# Substitutions in a minibinder against pyridoxamine 5'-phosphate oxidase

The target is pyridoxamine 5'-phosphate oxidase from Halobacteria.

Target sequence: MDDVEYVYTTGVPENELEELLDEQGHGTLALADGNDAYAVPLNYHYDGSRFVIRMSDEPGSTKVEYAETTDTATFVVYEFDEETTSSWSVMIRGRIDRLPQEEQNEYTDTRLNELFPPFRLFDEAVPEVEMVLYELEPIEITGRRTID

Starting binder sequence: SIVEESIKELSEENKEKAKKAVRELIKRLKAGERSQSKLEAIIRTIPYDSSPTKIVKKYMIYLIKYFQVDYTIEQLEKILEILN

Here is the predicted structure of the unmutated complex.
């Protein structure tokens, strides 16, 4: 068992980290209510300082309720390329908060369609469901990638 | 659109780098290249520096990732026209 071969990884430099995050556009948000964990895949826009995330604002929405009970959220963004067997991953720890209404008003439908991925994940609103924007303000960002 | 405005706002240097990248992408796609990593590496030769450049690069990445090749080539050709 001691002969297990490992794929070696290294830290991602800060300038490359920002580009990877900006250009990916989807990840998984982990929330908590005490010991009760809840994770949801979401699209995001990263502007170099914070993440903007769309969530449906339905009454009784589990992810909205957990966003309010979470002290520190974790957001995971990664990519794996099967052809090169290369990968990178980024973990973001931070506060998740509803974006103030004045800032949400700046995100027109046209702007959203250009800044977010051109597809909707299963958690994103259909036309009948209102979307609300959340911000994730990072406290800590760490990245790993495979070594060439 | 924010993408079209961003293309027009690129610096002269970044316009030239974007033209080179777009031409190489079209060439590779027409030649049958489909590796996501290799295609994205071409886009990443454009510096990640200004807000307009970041938006243009992000759009090009999304074109490579999420659309069929014929549509991607068509949109890349439109980008090249705006750059000229």
């Amino acid at each position: 068992m001691d002969d297990v071969e490992y794929v070696y990884t290294t830290g991602v430099p800060e300038n490359e980290l920002e580009e990877l995050l900006d250009e990916q556009g989807h990840g998984t948000l982990a929330l908590a209510d005490g010991n009760d964990a809840y994770a949801v895949p979401l699209n995001y826009h990263y502007d170099g300082s914070r993440f903007v995330i769309r969530m449906s604002d339905e009454p009784g929405s589990t992810k909205v309720e957990y966003a309010e009970t979470t002290d520190t959220a974790t957001f995971v963004v990664y990519e794996f390329d099967e052809e090169t067997t290369s990968s990178w991953s980024v973990m973001i720890r931070g506060r998740i908060d509803r974006l103030p209404q004045e800032e949400q008003n700046e995100y027109t439908d046209t702007r959203l369609n250009e800044l977010f991925p051109p597809f909707r994940l299963f958690d994103e609103a259909v036309p009948e469901v209102e979307m609300v924007l959340y911000e994730l303000e990072p406290i800590e960002i760490t990245g790993r990638r495979t070594i060439d | 659109s924010i993408v079209e405005e961003s293309i027009k706002e690129l610096s002269e240097e970044n316009k030239e780098k974007a033209k080179k990248a777009v031409r190489e992408l079209i060439k590779r796609l027409k030649a049958g290249e489909r590796s996501q990593s290799k295609l994205e590496a071409i886009i990443r030769t454009i510096p990640y520096d200004s807000s307009p450049t970041k938006i243009v690069k992000k759009y090009m990445i999304y074109l490579i990732k999420y659309f069929q090749v014929d549509y991607t080539i068509e949109q890349l050709e439109k980008i090249l026209e705006i750059l000229n």

All structures are computer-generated, and every effect on binding is predicted from them rather than measured.

## 1. E40→F

Binder E40, in helix 3, lies near the like charge of target E79. The predicted change in binding for E40→F is a decrease. The candidate has no reliable bound pose, so contacts cannot explain why removing an apparent repulsion does not help here. The starting sequence remains the working design.

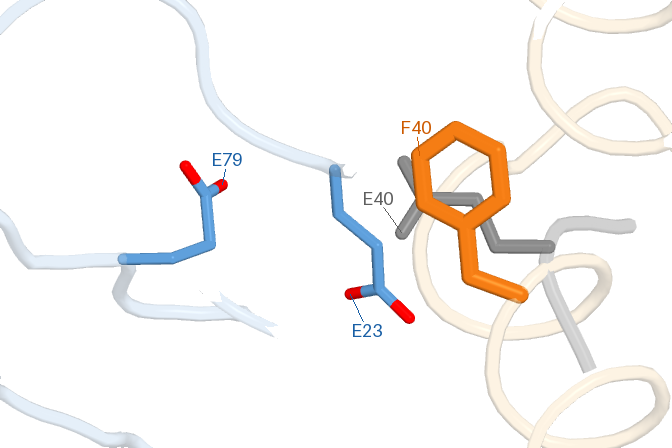
E40→F beside target E23 and E79, with the old side chain gray, the new one orange and target residues blue. Throughout, dashed lines are the polar contacts of just the one model drawn; some don't hold up in repeat predictions, and the text doesn't count them.

## 2. F67→R

Binder F67, in the loop after helix 4, rests against target P118. Should F67→R be adopted, the target is predicted to be held more weakly. The candidate's placement is uncertain, but a charged side chain probably suits the nonpolar proline less than an aromatic ring does.

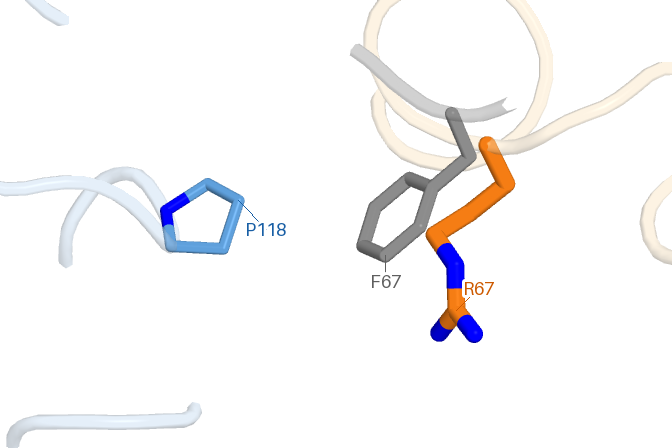
F67→R beside target P118.

## 3. F67→D

Aspartate now replaces the same binder ring over target P118. Swapping in F67→D is expected to leave a far weaker binder, and F67 stays. No dependable pose emerges. Aspartate may both give up the proline contact and bring unwelcome negative charge to an acidic site.

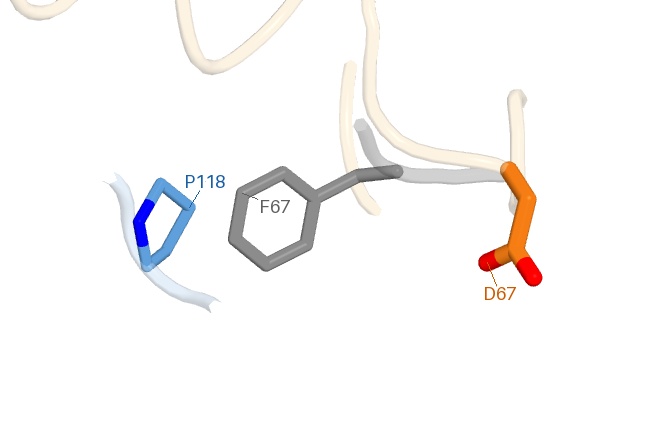
F67→D, laid onto the earlier design's pose, beside target P118.

## 4. R44→H

Binder R44, in helix 3, lies against target E19 and forms salt bridges with E19 and E23. The computed change in binding for R44→H is a large decrease, so R44 is kept. The bound arrangement is unresolved, but histidine, shorter and mostly neutral, is unlikely to pair as well with these glutamates.

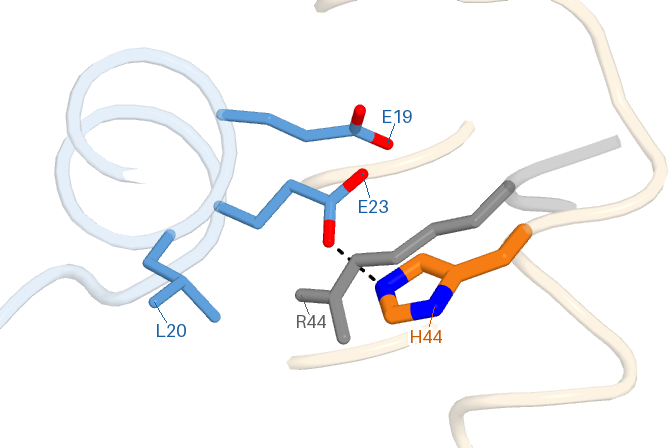
R44→H with target E19, L20 and E23.

## 5. Q36→K

Binder Q36, in helix 3, only grazes target E79. With Q36→K adopted, the target is predicted to be held more tightly, and this candidate becomes the working design.

K36 makes no persistent contact, although binder Y66 gains a hydrogen bond to the backbone of target Q24. Direct contacts at position 36 do not explain the gain, which may reflect longer-range attraction to the acidic surface.

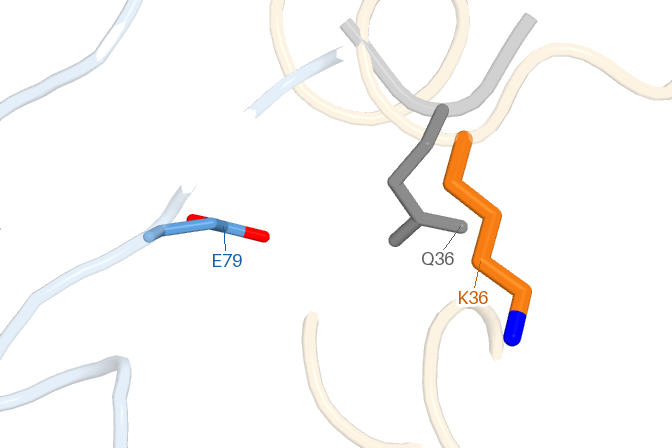
Q36→K near target E79.

## 6. Y48→I + K58→R

Binder loop residue Y48 lies across target E18, E19 and D22, hydrogen-bonding to D22. Binder K58, in helix 4, forms a salt bridge with target D22 and hydrogen bonds to H45 and the L115 backbone. Swapping in Y48→I + K58→R is predicted to give a much weaker binder, and neither is kept.

The candidate cannot be placed reliably. Isoleucine lacks the tyrosine hydroxyl, and arginine may fit poorly among the lysine's partners, but the effects cannot be separated.

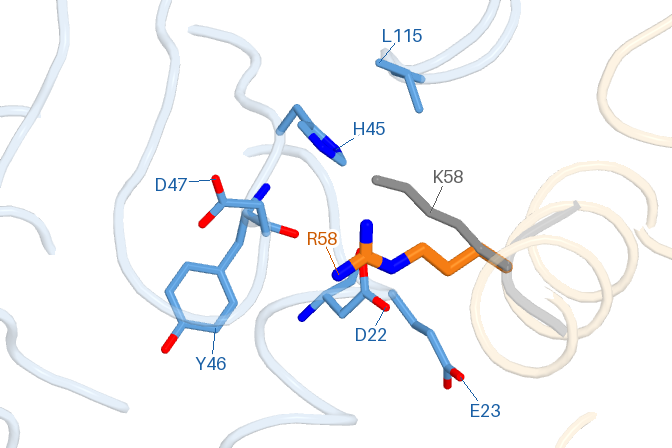
K58→R, laid onto the earlier design's pose, with target residues including D22, H45 and L115.

## 7. I61→Y

Binder I61, in helix 4, sits against target E23. The predicted change in binding for I61→Y is a large increase, and the substitution joins the working design.

Y61 contacts both target E19 and E23 and hydrogen-bonds to E19. Its ring probably covers the glutamates' carbon chains while its hydroxyl satisfies a carboxylate. Binder S1 and V3 also gain contacts with target E114. The improvement comes despite some lost packing by binder R44 and Y48, a lost bond from binder K65 to target Q24, and binder E40 approaching target E23.

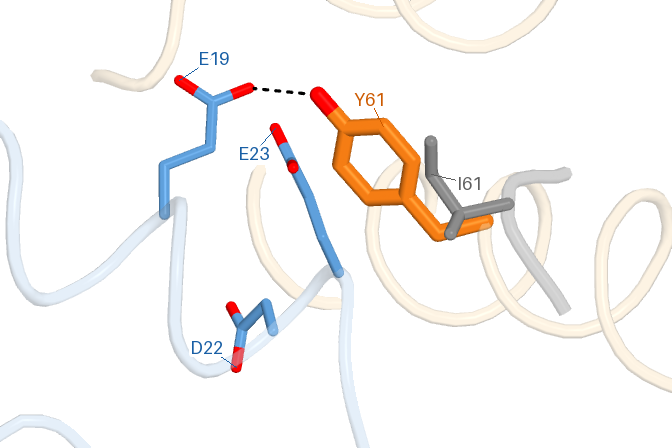
I61→Y with target E19, D22 and E23.

## 8. V3→I + Y48→R

Binder V3, in helix 1, touches target E114 and bonds to it through its own backbone. Binder Y48 covers target E18 and E19 and hydrogen-bonds to D22. Should V3→I + Y48→R be adopted, the modelled hold on the target is far weaker, so the pair is dropped.

I3 still touches target E114 but loses the backbone bond. R48 forms salt bridges with target E18 and D22, while binder K58 loses packing against target L115. The added charge pairs apparently do not offset the losses, though either substitution could be responsible.

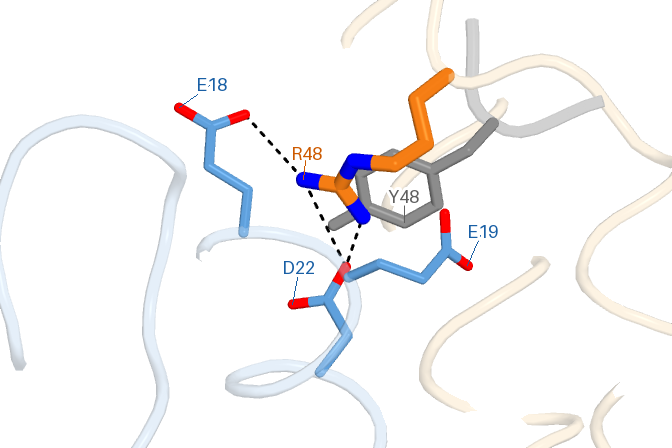
Y48→R with target E18, E19 and D22.

## 9. K65→Y

Binder K65, in helix 4, hydrogen-bonds to the backbone of target E23 and forms a salt bridge with E79. Swapping in K65→Y is expected to leave a far weaker binder, and it is set aside. No trustworthy pose results. Losing the positive charge beside target E79 is a plausible cause, as is the ring's bulk.

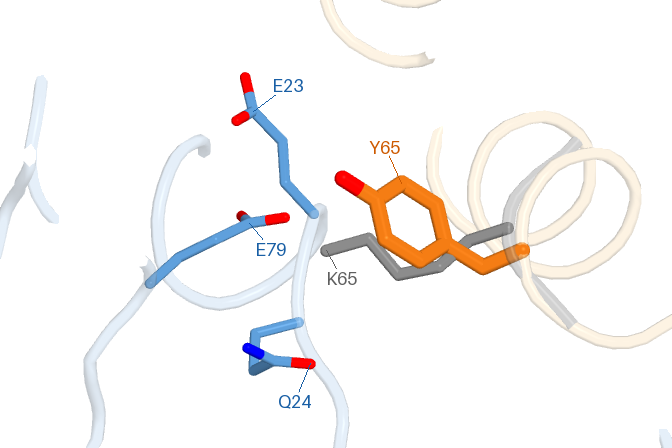
K65→Y, laid onto the earlier design's pose, with target E23, Q24 and E79.

## 10. Y61→W + Y66→M

Binder Y61 engages target E19 and E23. Binder Y66, also in helix 4, hydrogen-bonds to target Q24 and the G25 backbone and nestles against H26, P117, P118 and F119. The computed change in binding for Y61→W + Y66→M is a large decrease, and both tyrosines stay.

The new contacts are unknown because the pose is uncertain. Each substitution removes a bonding hydroxyl and alters side-chain shape, so either may contribute.

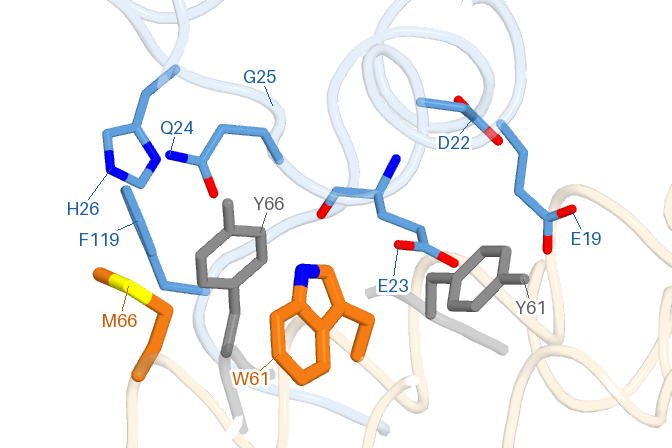
Y61→W + Y66→M with target residues including E19, E23, Q24, G25 and H26.

## 11. Y61→K + K65→I

This candidate replaces binder Y61, which spans target E19 and E23, and binder K65, which pairs with target E79. If Y61→K + K65→I is adopted, the target is predicted to be held much more weakly. The working design is unchanged.

K61 touches only target E23, and I65 has no lasting contact. The lost hydrogen bond to target E19 and salt bridge to E79 are both likely contributors.

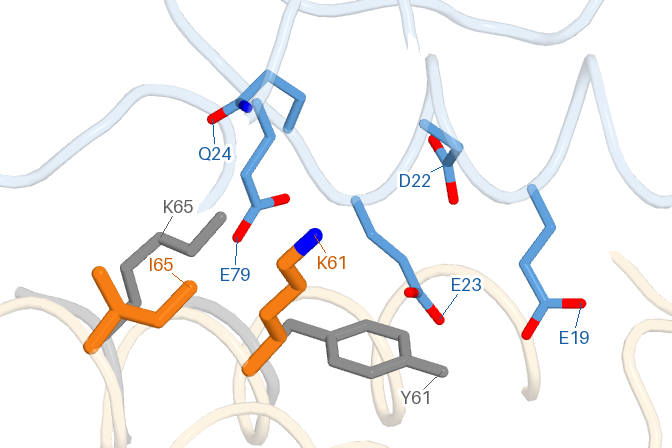
Y61→K + K65→I with target E19, D22, E23, Q24 and E79.

## 12. Y66→Q

Binder Y66 links target Q24–H26 with the stretch from P117 to F119. Swapping in Y66→Q is predicted to leave a weaker binder, so Y66 is retained.

Q66 finds no stable partner and the binder shifts. Its S1 and V3 lose contacts with target E114, and its E33 nears the like charge of target E83. This suggests that the tyrosine helps position the binder.

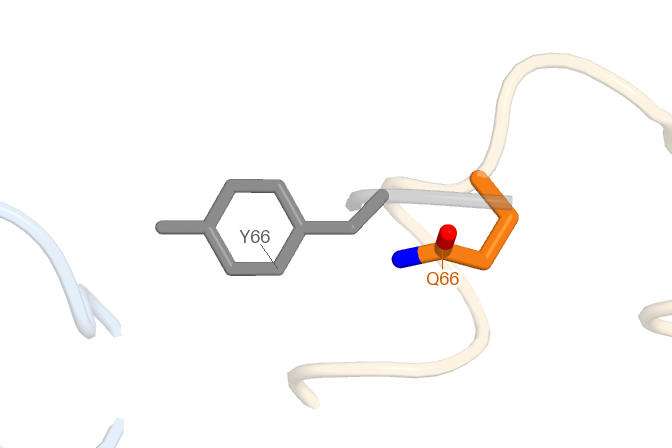
Y66→Q, with the old binder laid onto the new pose and no target residue close enough to be drawn.

## 13. E40→F + K65→R

Binder E40 now lies near the negative charges of target E23 and E79, while binder K65 bonds to the E23 backbone and pairs with E79. The predicted change in binding for E40→F + K65→R is an increase, and both enter the working design.

F40 rests on target E23. R65 preserves the lysine's interactions and adds packing against target Q24, and binder K36 gains a salt bridge to target E79. Less repulsion and better charge pairing may explain the gain. Because E40→F alone is unfavorable in the starting design, any benefit from it probably depends on R65 or on the earlier K36 and Y61.

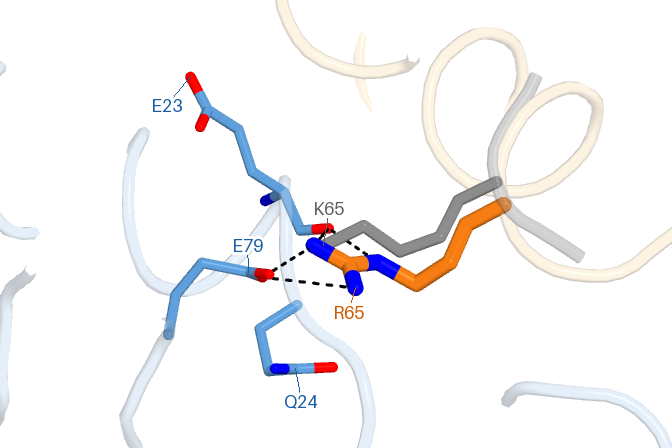
K65→R with target E23, Q24 and E79.

## 14. Y66→Q

In the updated working design, binder Y66 hydrogen-bonds to target Q24, H26 and the G25 backbone and lies against P117 and P118. Should Y66→Q be adopted here, the target is expected to be held more weakly, and it is not kept.

Q66 again makes no sustained contact, and binder S1 and V3 again lose contacts with target E114. Hydrogen-bonding ability seems insufficient without the ring's reach and flat surface.

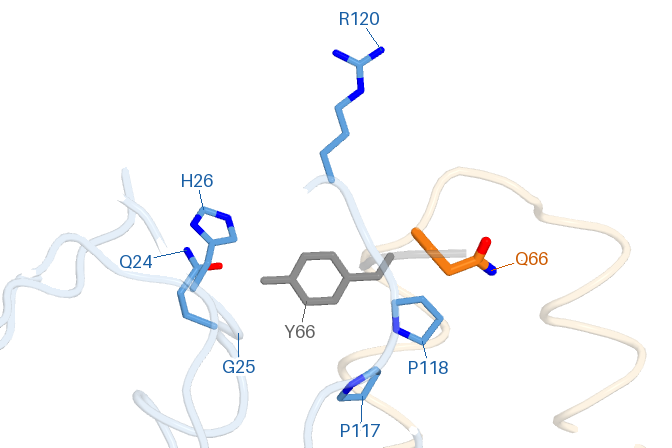
Y66→Q with target Q24, G25, H26, P117, P118 and R120.

## 15. I2→R + R65→K

Binder I2, in helix 1, contacts target E114 through packing and a backbone hydrogen bond. Binder R65 engages target E23, Q24 and E79. Swapping in I2→R + R65→K is computed to give a weaker binder, and both are discarded.

R2 keeps the backbone bond but loses the packing and approaches positively charged target R111. K65 still pairs with target E79 and now bonds to Q24, but binder K36 loses its salt bridge. Repulsion at position 2 or poorer pairing around target E79 could account for the result.

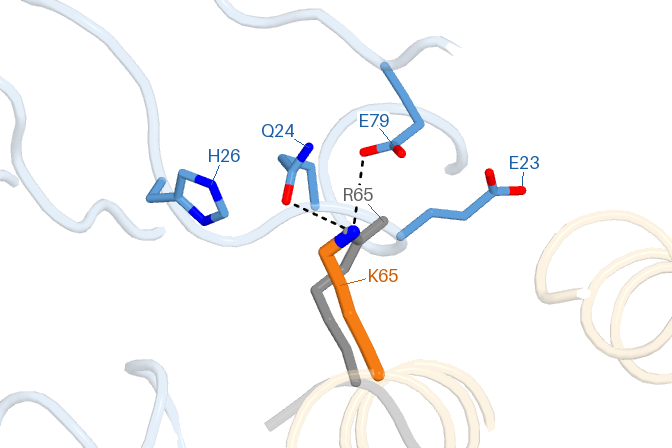
R65→K with target E23, Q24, H26 and E79.

## 16. K57→N + K58→H

In helix 4, binder K57 forms a salt bridge with target E19, and binder K58 fits among target D22, H45 and L115. The predicted change in binding for K57→N + K58→H is a large decrease, so both lysines remain.

N57 scarcely reaches target E19. H58 bonds to the backbones of target D22 and L115 but loses H45. Removing positive charge beside an acidic helix is a likely cause, although neither substitution is tested alone.

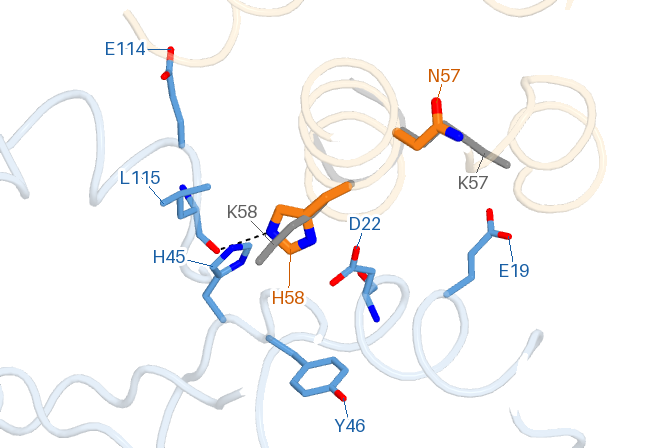
K57→N + K58→H with target residues including E19, D22, H45 and L115.

## Final design and target preferences

The best design is candidate 13, which carries Q36→K + E40→F + I61→Y + K65→R. It has a confidently modelled interface and is predicted to bind far better than the starting binder.

Final binder sequence: SIVEESIKELSEENKEKAKKAVRELIKRLKAGERSKSKLFAIIRTIPYDSSPTKIVKKYMYYLIRYFQVDYTIEQLEKILEILN

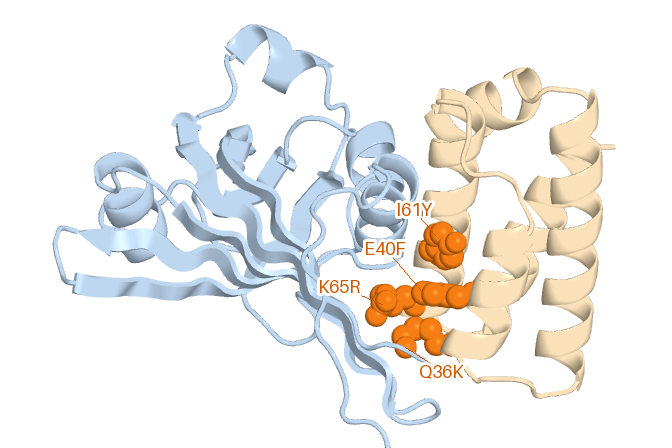
The final complex, with the target pale blue, the binder pale orange and side chains that differ from the start as orange spheres.

The predictions favor an interface centered on binder helix 4, with long, positively charged side chains facing the target's acids. Binder R44 and K57 meet target E23 and E19 respectively, binder K36 and R65 meet target E79, and binder K58 fits among target D22, H45 and L115.

They also favor aromatic rings. Tyrosines at binder positions 48 and 61 combine packing with hydrogen bonds along the acidic target helix, and binder Y66 does the same at target Q24–H26. Binder Y62, Y66 and F67 cover target F116–P118, while binder F40 is favored only alongside the other retained substitutions. The binder's N-terminus holds target E114 through hydrogen bonds and nonpolar packing.

The predictions argue against removing the charge at binder position 44 or 65, or the ring at 66 or 67, especially for an acid at 67. Positive charge also needs the right location, since candidates that introduce it at binder position 2, 48, 61 or 67 are all predicted to bind more weakly, although only position 67 is tested alone.